# A nanobody against a DUF4180 domain-containing protein

The starting design is a nanobody that rests its CDR3 loop against a largely helical patch of the target, a DUF4180 domain-containing protein from an uncultured Porphyromonas species. All structures and binding effects here are computed, not measured.

Target sequence: MKVQTHQVGGRLLAEILSDQVILGTVEDALDLIGNMSYQGFDGVMVYEHNVPPEFFVLRNRLAGEILQKFAQYALSLTLIGDFGPYASPSLRDFIRESNARGQIRFVSTLEEALR

Starting nanobody: EVQLQASGGGLVQAGGSLRLSCAASGRTFSSYTMAWFRQAPGKEREFVTAISWNGGSTSYTDSVKGRFTISRDNAKNTVYLEMNSLKPEDTAVYYCATKESRSPFVTPLEEFYNYWGQGTQVTVSS

The predicted pose of the binder on its target:
């Protein structure tokens, strides 16, 4: 597992480079948040495969609970990937609303994540 | 339901070394992140170091990097802290703490640790 640092417009962003699920539970999210906040990061970028498929099934509340923890600790989260395979009207609305607020973003490329 | 016993503290001269141990009992140790915190007289408790459940990740506060080494022996349910080049500023009660986690990211935030040992006193004389 590797963490690559990006500095963008005065913000320090961590890109998580791992083949593993990193945000599988709320406890996993707290470990990541605590670690990144302590090092002074303003945001974290993870890939689609770093979350379990259950993340995209909104009725199980996993995504909502994880994202609430990122908001609570003022740490941005960006998910990079292709979210089309999970598409439902509720997920599309959730992604659109989340991207509009900007703290939690769903993007398709690293270049978009760094903007 | 996890019980932690910290030991190995004592009085040592500046420049000396100590090895602390934290033995765990109760539940299986192999799914737990382990950390050391310390509290000097009149100060807030602070993070020293942590090690992930499999030993694959470690973190150290800046003031101990290069001098302290954390390790674990899961067969013995024990975590060790090797402290070298000790300074008077290292004088504190050292606490081991743990939380259930298989994350490769170890947190230095004490509020996330669920089980705490009694602590062991380390005194470094000038």

Numbering runs sequentially along each chain and follows no antibody scheme. In CDR3, Phe105 sits among target Met1, Val3, Ile16, Ile22, Leu32, Asn35 and Met36. Binder Lys99 forms salt bridges with target Glu27 and Asp31, and binder Phe112 lies against target Leu30 and Tyr73. From the framework, Thr61 hydrogen-bonds to target Tyr38. Each candidate is built on, and compared with, the best design so far, called the parent.

## 1. V106L

Binder Val106 hydrogen-bonds through its backbone to target Asn35. Engineered into the parent, V106L is predicted to loosen binding and is dropped. Leucine keeps the backbone bond, but neighbouring Phe105 loses contact with target Val3, so the longer side chain may disturb how the ring sits.

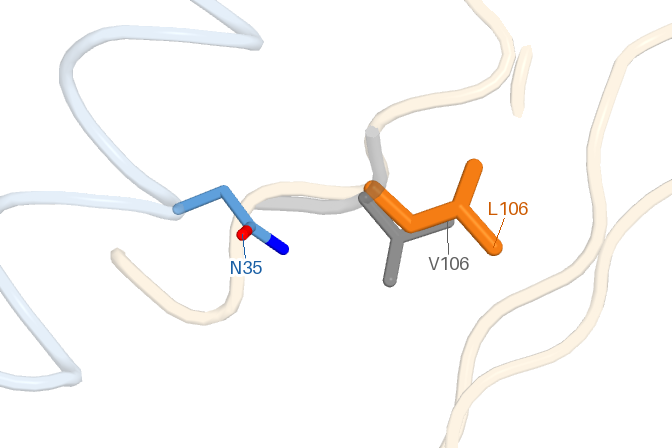
V106L beside target Asn35, with the old side chain in gray, the new one in orange and the target in blue. In every panel, a dashed line is a polar contact in that particular model; the text follows the consensus of the predictions, so the two can differ.

## 2. V106G

This substitution removes the side chain of the same valine, beside target Asn35. V106G probably impairs binding severely, and the parent stays. No reliable pose emerges. Glycine may leave the loop too flexible to hold its backbone bond.

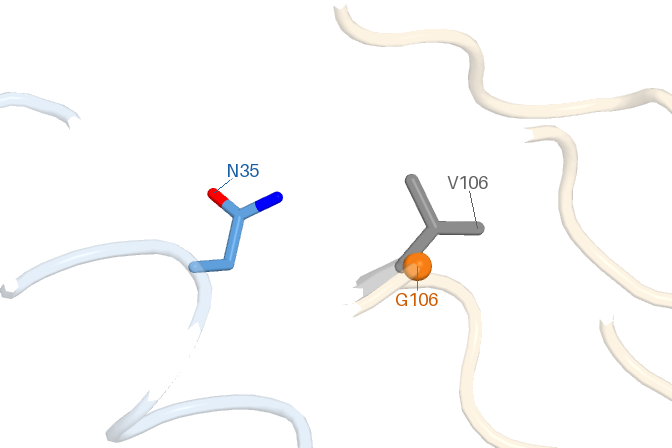
V106G with target Asn35.

## 3. S103R

Binder Ser103 rests against target Asp31. The predicted change in binding for S103R is a large decrease, so serine remains. The candidate cannot be placed with confidence. Although arginine complements the nearby acidic charge, it may be too bulky for this spot.

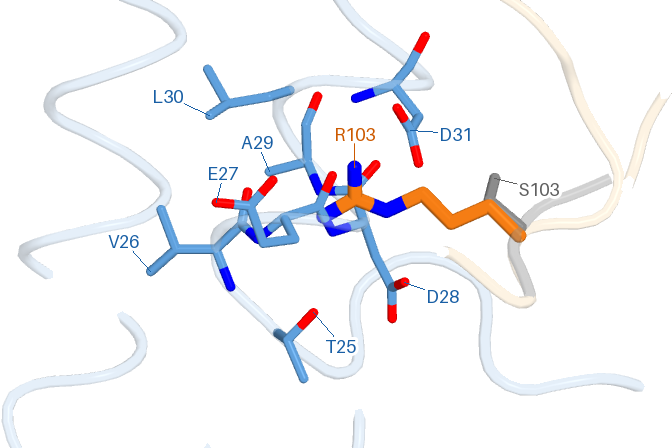
S103R laid onto the parent's pose, with target residues Thr25 through Asp31.

## 4. S103V and F105Q

Binder Ser103 touches target Asp31, while Phe105 occupies the hydrophobic patch around target Ile22 and Leu32. With S103V and F105Q, the candidate likely ranks far below the parent as a binder and is set aside. Its pose is uncertain. A polar amide seems ill suited to that patch, but the two effects cannot be separated.

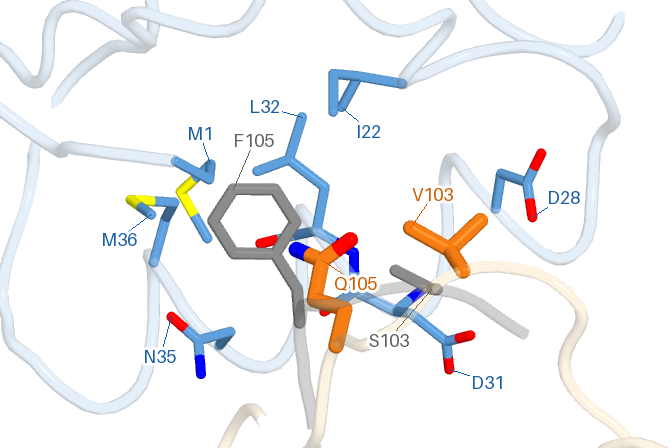
S103V and F105Q laid onto the parent's pose, near target Ile22, Asp31, Leu32 and Met36.

## 5. R102H

Binder Arg102 makes no lasting contact with the target. In the presence of R102H, predicted binding appears greatly enhanced, and this candidate becomes the parent.

His102 makes a backbone hydrogen bond to target Asp28. Elsewhere in the binder, Lys99 gains a hydrogen bond to the backbone of target Glu27, while Ser103 and Thr107 gain packing against target Asp28 and Asp31, respectively. The spread of these gains suggests that histidine lets the whole loop settle closer to the helix.

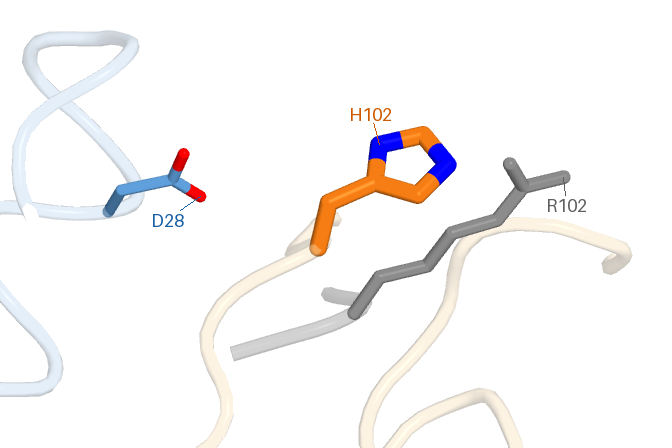
R102H with target Asp28.

## 6. F112W

In the new parent, Phe112 contacts target Leu30, Gly34 and Tyr73. Introducing F112W sharply loosens modelled binding, so it is not kept. Tryptophan retains only Leu30, binder Thr107 leaves Gly34, and binder Lys99 loses its bond to the target backbone. The double ring is probably too large to fit here.

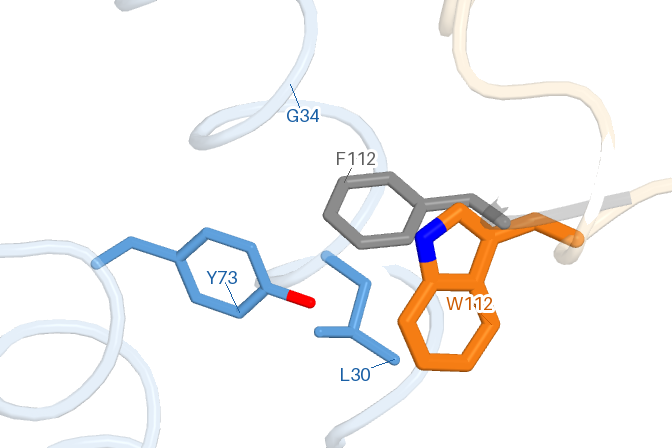
F112W with target Leu30, Gly34 and Tyr73.

## 7. S103I and F112L

Binder Ser103 lies against target Asp28 and Asp31, with a backbone bond to Asp28, and binder Phe112 spans target Leu30, Gly34 and Tyr73. Together, S103I and F112L are expected to impair binding badly, and neither is retained.

Ile103 adds target Ile22 but loses its backbone bond, and Leu112 holds only Leu30. Despite gains elsewhere, the backbone bonds involving binder Lys99 and His102 also disappear. Crowding at 103, thinner packing at 112, or both could be responsible.

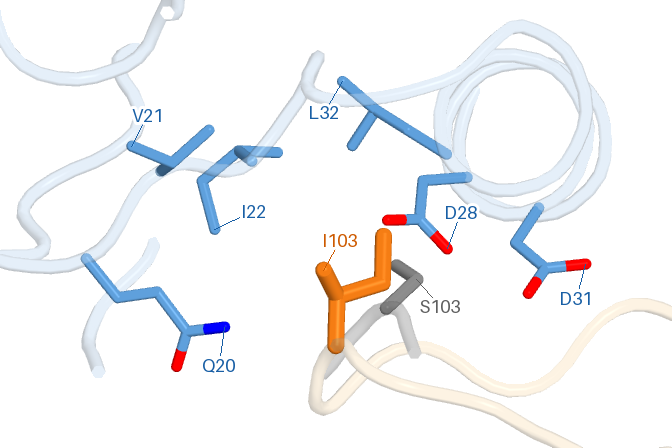
S103I with target Ile22, Asp28, Asp31 and their neighbours.

## 8. P104Y and P108N

Binder Pro104 and Pro108 touch target Ile22 and Tyr38, respectively. For P104Y with P108N, computed binding falls steeply, and the parent stands. Tyr104 trades Ile22 for packing and a hydrogen bond with target Gln20, while Asn108 still meets Tyr38. The backbone bonds involving binder Lys99 and His102 are lost, perhaps because removing two prolines relaxes the loop.

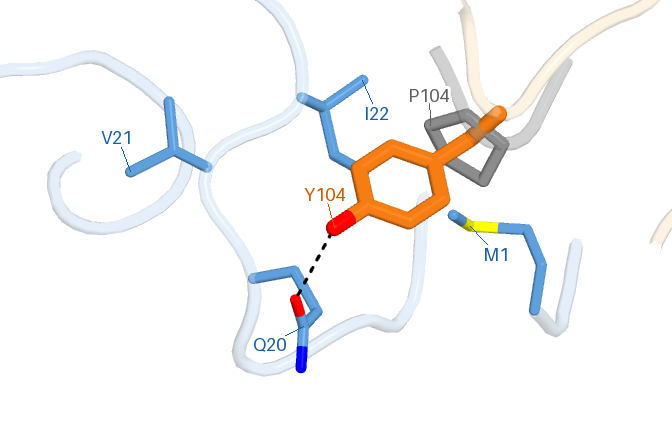
P104Y with target Met1, Gln20, Val21 and Ile22.

## 9. F105D

Binder Phe105 touches target Met1, Val3, Ile16, Ile22, Asp31, Leu32, Asn35 and Met36. With F105D, the candidate is predicted to rank far below the parent and is discarded. Aspartate reaches only Met1 and Asn35, hydrogen-bonding to the latter, while binder Val106 loses its own bond to Asn35. A short, charged group apparently cannot replace a ring buried among hydrophobic residues.

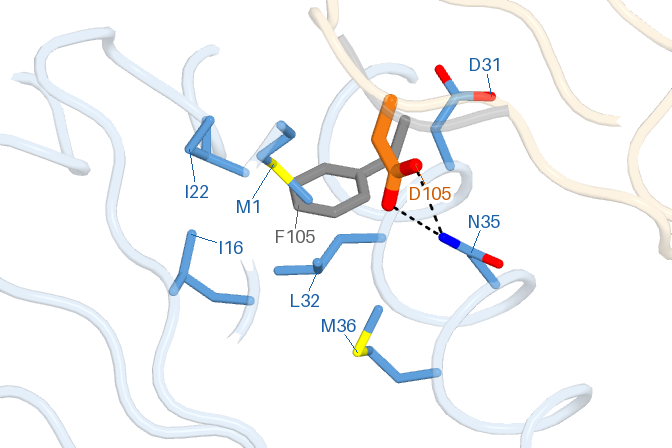
F105D with target residues including Met1, Ile16, Ile22, Leu32 and Asn35.

## 10. P104D and F112I

Binder Pro104 meets target Ile22, and binder Phe112 meets target Leu30, Gly34 and Tyr73. With P104D and F112I present, modelled binding appears much diminished, so both are dropped. Asp104 touches target Met1 instead, and Ile112 keeps only Leu30, although binder Leu109 picks up Tyr73. Lost hydrophobic packing at either site could account for the decline.

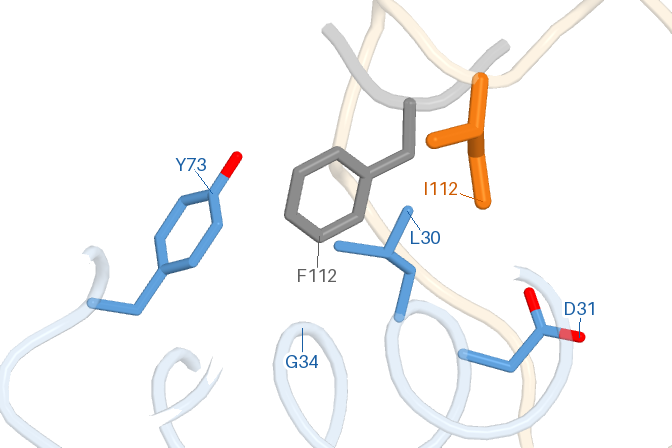
F112I with target Leu30, Asp31, Gly34 and Tyr73.

## 11. S101P and F112L

Binder Ser101 hydrogen-bonds to target Asp31, next to the Leu30 patch that binder Phe112 covers. Built into the parent, S101P and F112L greatly weaken predicted binding and are not carried forward. No dependable pose is found. Proline lacks serine's hydrogen-bond donors and restricts the backbone, which may matter, but the leucine could also contribute.

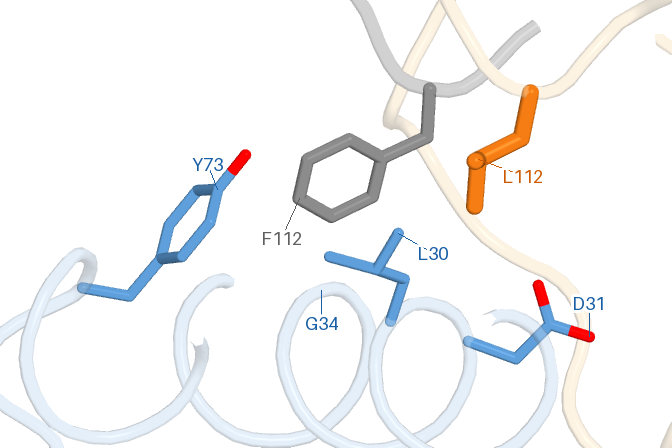
F112L with target Leu30, Asp31, Gly34 and Tyr73.

## 12. P104S

Here binder Pro104, which leans on target Ile22, changes alone. P104S is predicted to impair binding heavily, so proline stays. Serine only grazes target Met1 and Gln20, and binder His102 loses its backbone bond to target Asp28. Proline likely supplies both a nonpolar contact and a bend that positions its neighbours.

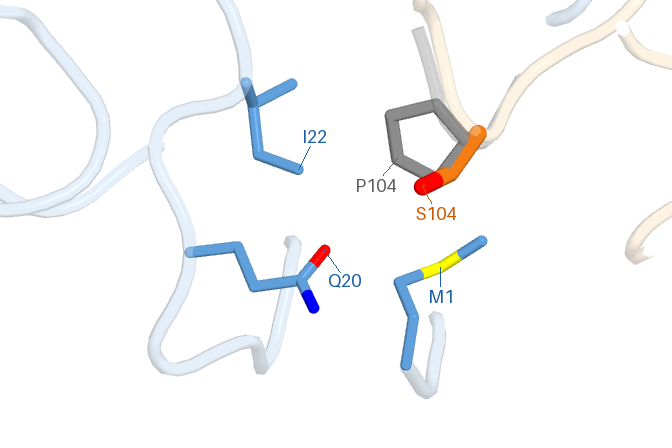
P104S with target Met1, Gln20 and Ile22.

## 13. K99S

Binder Lys99 forms a salt bridge with target Asp31 and a hydrogen bond to the backbone of target Glu27. The computed effect of K99S is a large decrease in binding, leaving the parent in place. The candidate has no trustworthy pose. Serine presumably lacks the reach and charge that this acidic site calls for.

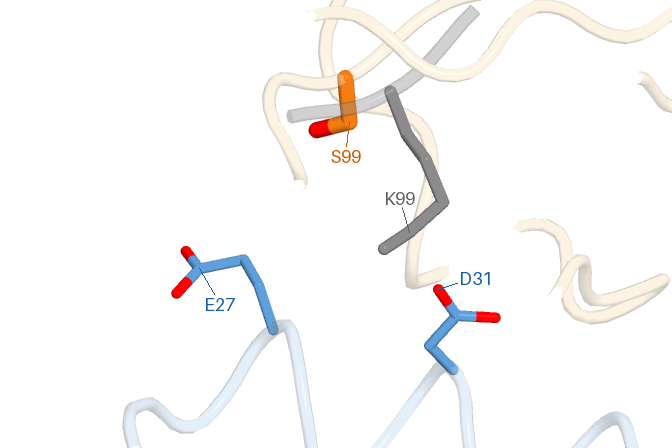
K99S with target Glu27 and Asp31.

## 14. K99R and P104S

Binder Lys99 engages target Glu27 and Asp31, and binder Pro104 touches target Ile22. With K99R and P104S, the candidate likely ranks far below the parent and is not adopted. Arginine forms salt bridges with both acids, but Ser104 merely brushes target Met1 and binder His102 loses its backbone bond. Because P104S alone is already costly, the effect of arginine remains unresolved.

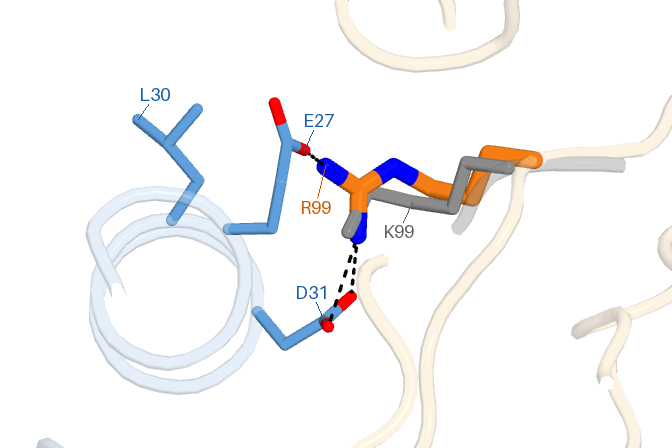
K99R with target Glu27, Leu30 and Asp31.

## 15. F112Y

This substitution adds a hydroxyl to the binder ring that contacts target Leu30, Gly34 and Tyr73. In the presence of F112Y, predicted binding appears strongly diminished, and the parent is kept.

Tyrosine retains Leu30 and hydrogen-bonds to Tyr73, but no longer packs against Gly34 or Tyr73. The framework gains contacts with target Tyr38, while the backbone bonds involving binder Lys99 and His102 vanish. Accommodating the hydroxyl may shift the loop out of position.

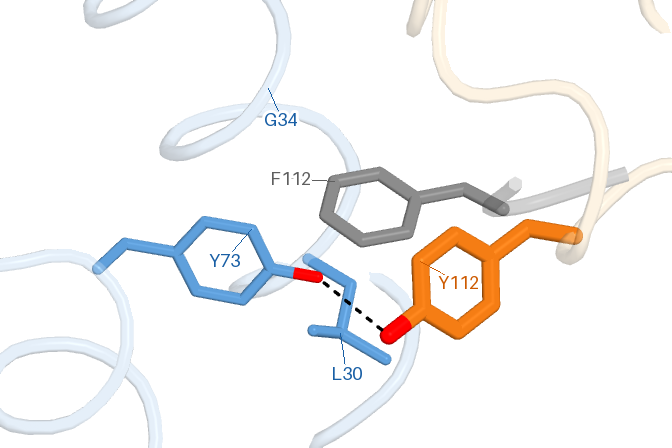
F112Y with target Leu30, Gly34 and Tyr73.

## 16. F112M

A flexible, nonpolar chain now replaces the same ring over target Leu30, Gly34 and Tyr73. Engineered into the parent, F112M is predicted to tighten binding, and the candidate becomes the new parent.

Methionine keeps all of these packing partners, unlike the other replacements tried here. The contacts alone do not explain its advantage over phenylalanine, though an unbranched chain may mould itself to the surface more easily.

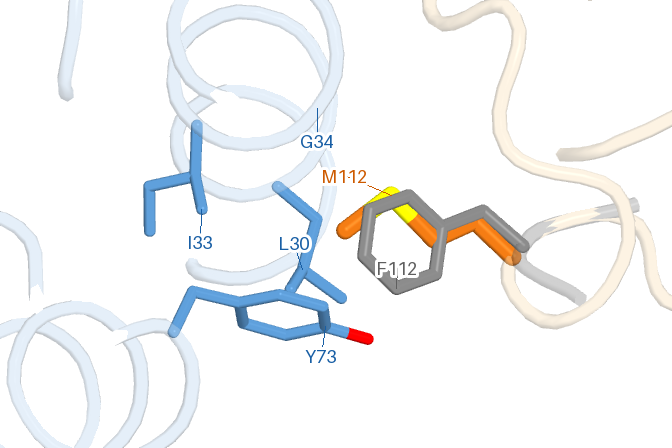
F112M with target Leu30, Ile33, Gly34 and Tyr73.

## 17. E100P and P108E

Binder Glu100 only skims target Glu27, and binder Pro108 rests on target Tyr38. E100P and P108E together are expected to improve binding, and both are carried forward.

Pro100 lightly touches target Glu27 and Asp31. Glu108 keeps Tyr38 and adds packing and a hydrogen bond with target Asn35. Framework Phe47 gains Tyr38, while binder Phe105 gives up Asn35. The benefit could come from the new bond, from removing a negative charge near the target's acids, or from stiffening the loop at 100. Neither substitution is tested alone.

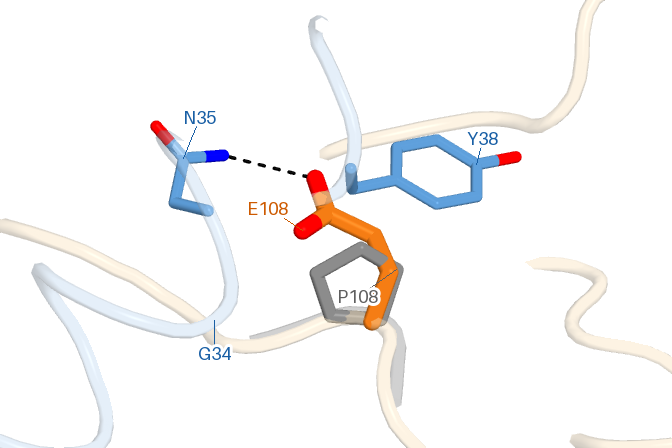
P108E with target Gly34, Asn35 and Tyr38.

## The resulting design and what the target favors

Candidate 17 is the best overall. It carries E100P, R102H, P108E and F112M, has a confidently modelled interface, and is predicted to bind far better than the starting design.

Final nanobody: EVQLQASGGGLVQAGGSLRLSCAASGRTFSSYTMAWFRQAPGKEREFVTAISWNGGSTSYTDSVKGRFTISRDNAKNTVYLEMNSLKPEDTAVYYCATKPSHSPFVTELEEMYNYWGQGTQVTVSS

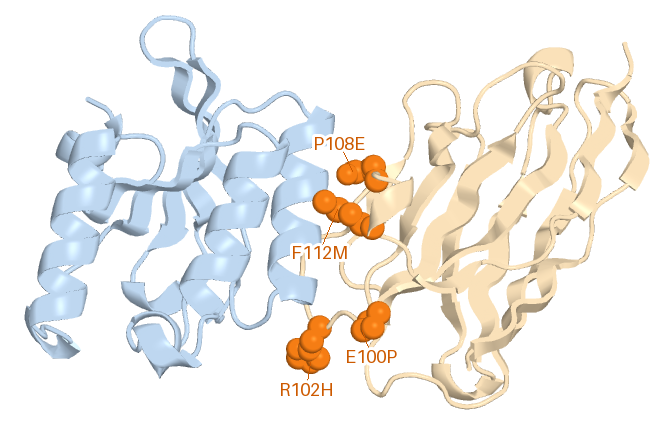
The whole final complex, with the target in pale blue, the binder in pale orange and the side chains that differ from the start as orange spheres.

The predictions favor a CDR3 that covers two nonpolar patches while engaging the acidic stretch of the target helix. Binder position 105 suits a large hydrophobic ring, set among target Ile16, Ile22, Leu32 and Met36. Position 112 suits a nonpolar chain that spans target Leu30, Gly34 and Tyr73, with methionine ahead of phenylalanine. At target Asp31, the best design keeps the long, positive Lys99 and the hydrogen-bonding Ser101.

Loop shape appears to matter as well. The predictions prefer binder His102 for its backbone bond to target Asp28, along with a small Ser103, a rigid Pro104 and Val106. Pro100 and Glu108 are favored as a pair.

They argue against aspartate at 105, tryptophan or tyrosine at 112, serine at 99 or 104, arginine at 103, and glycine or leucine at 106. In these models, a new hydrogen bond does not pay when it costs hydrophobic packing and the backbone bonds that seat the loop.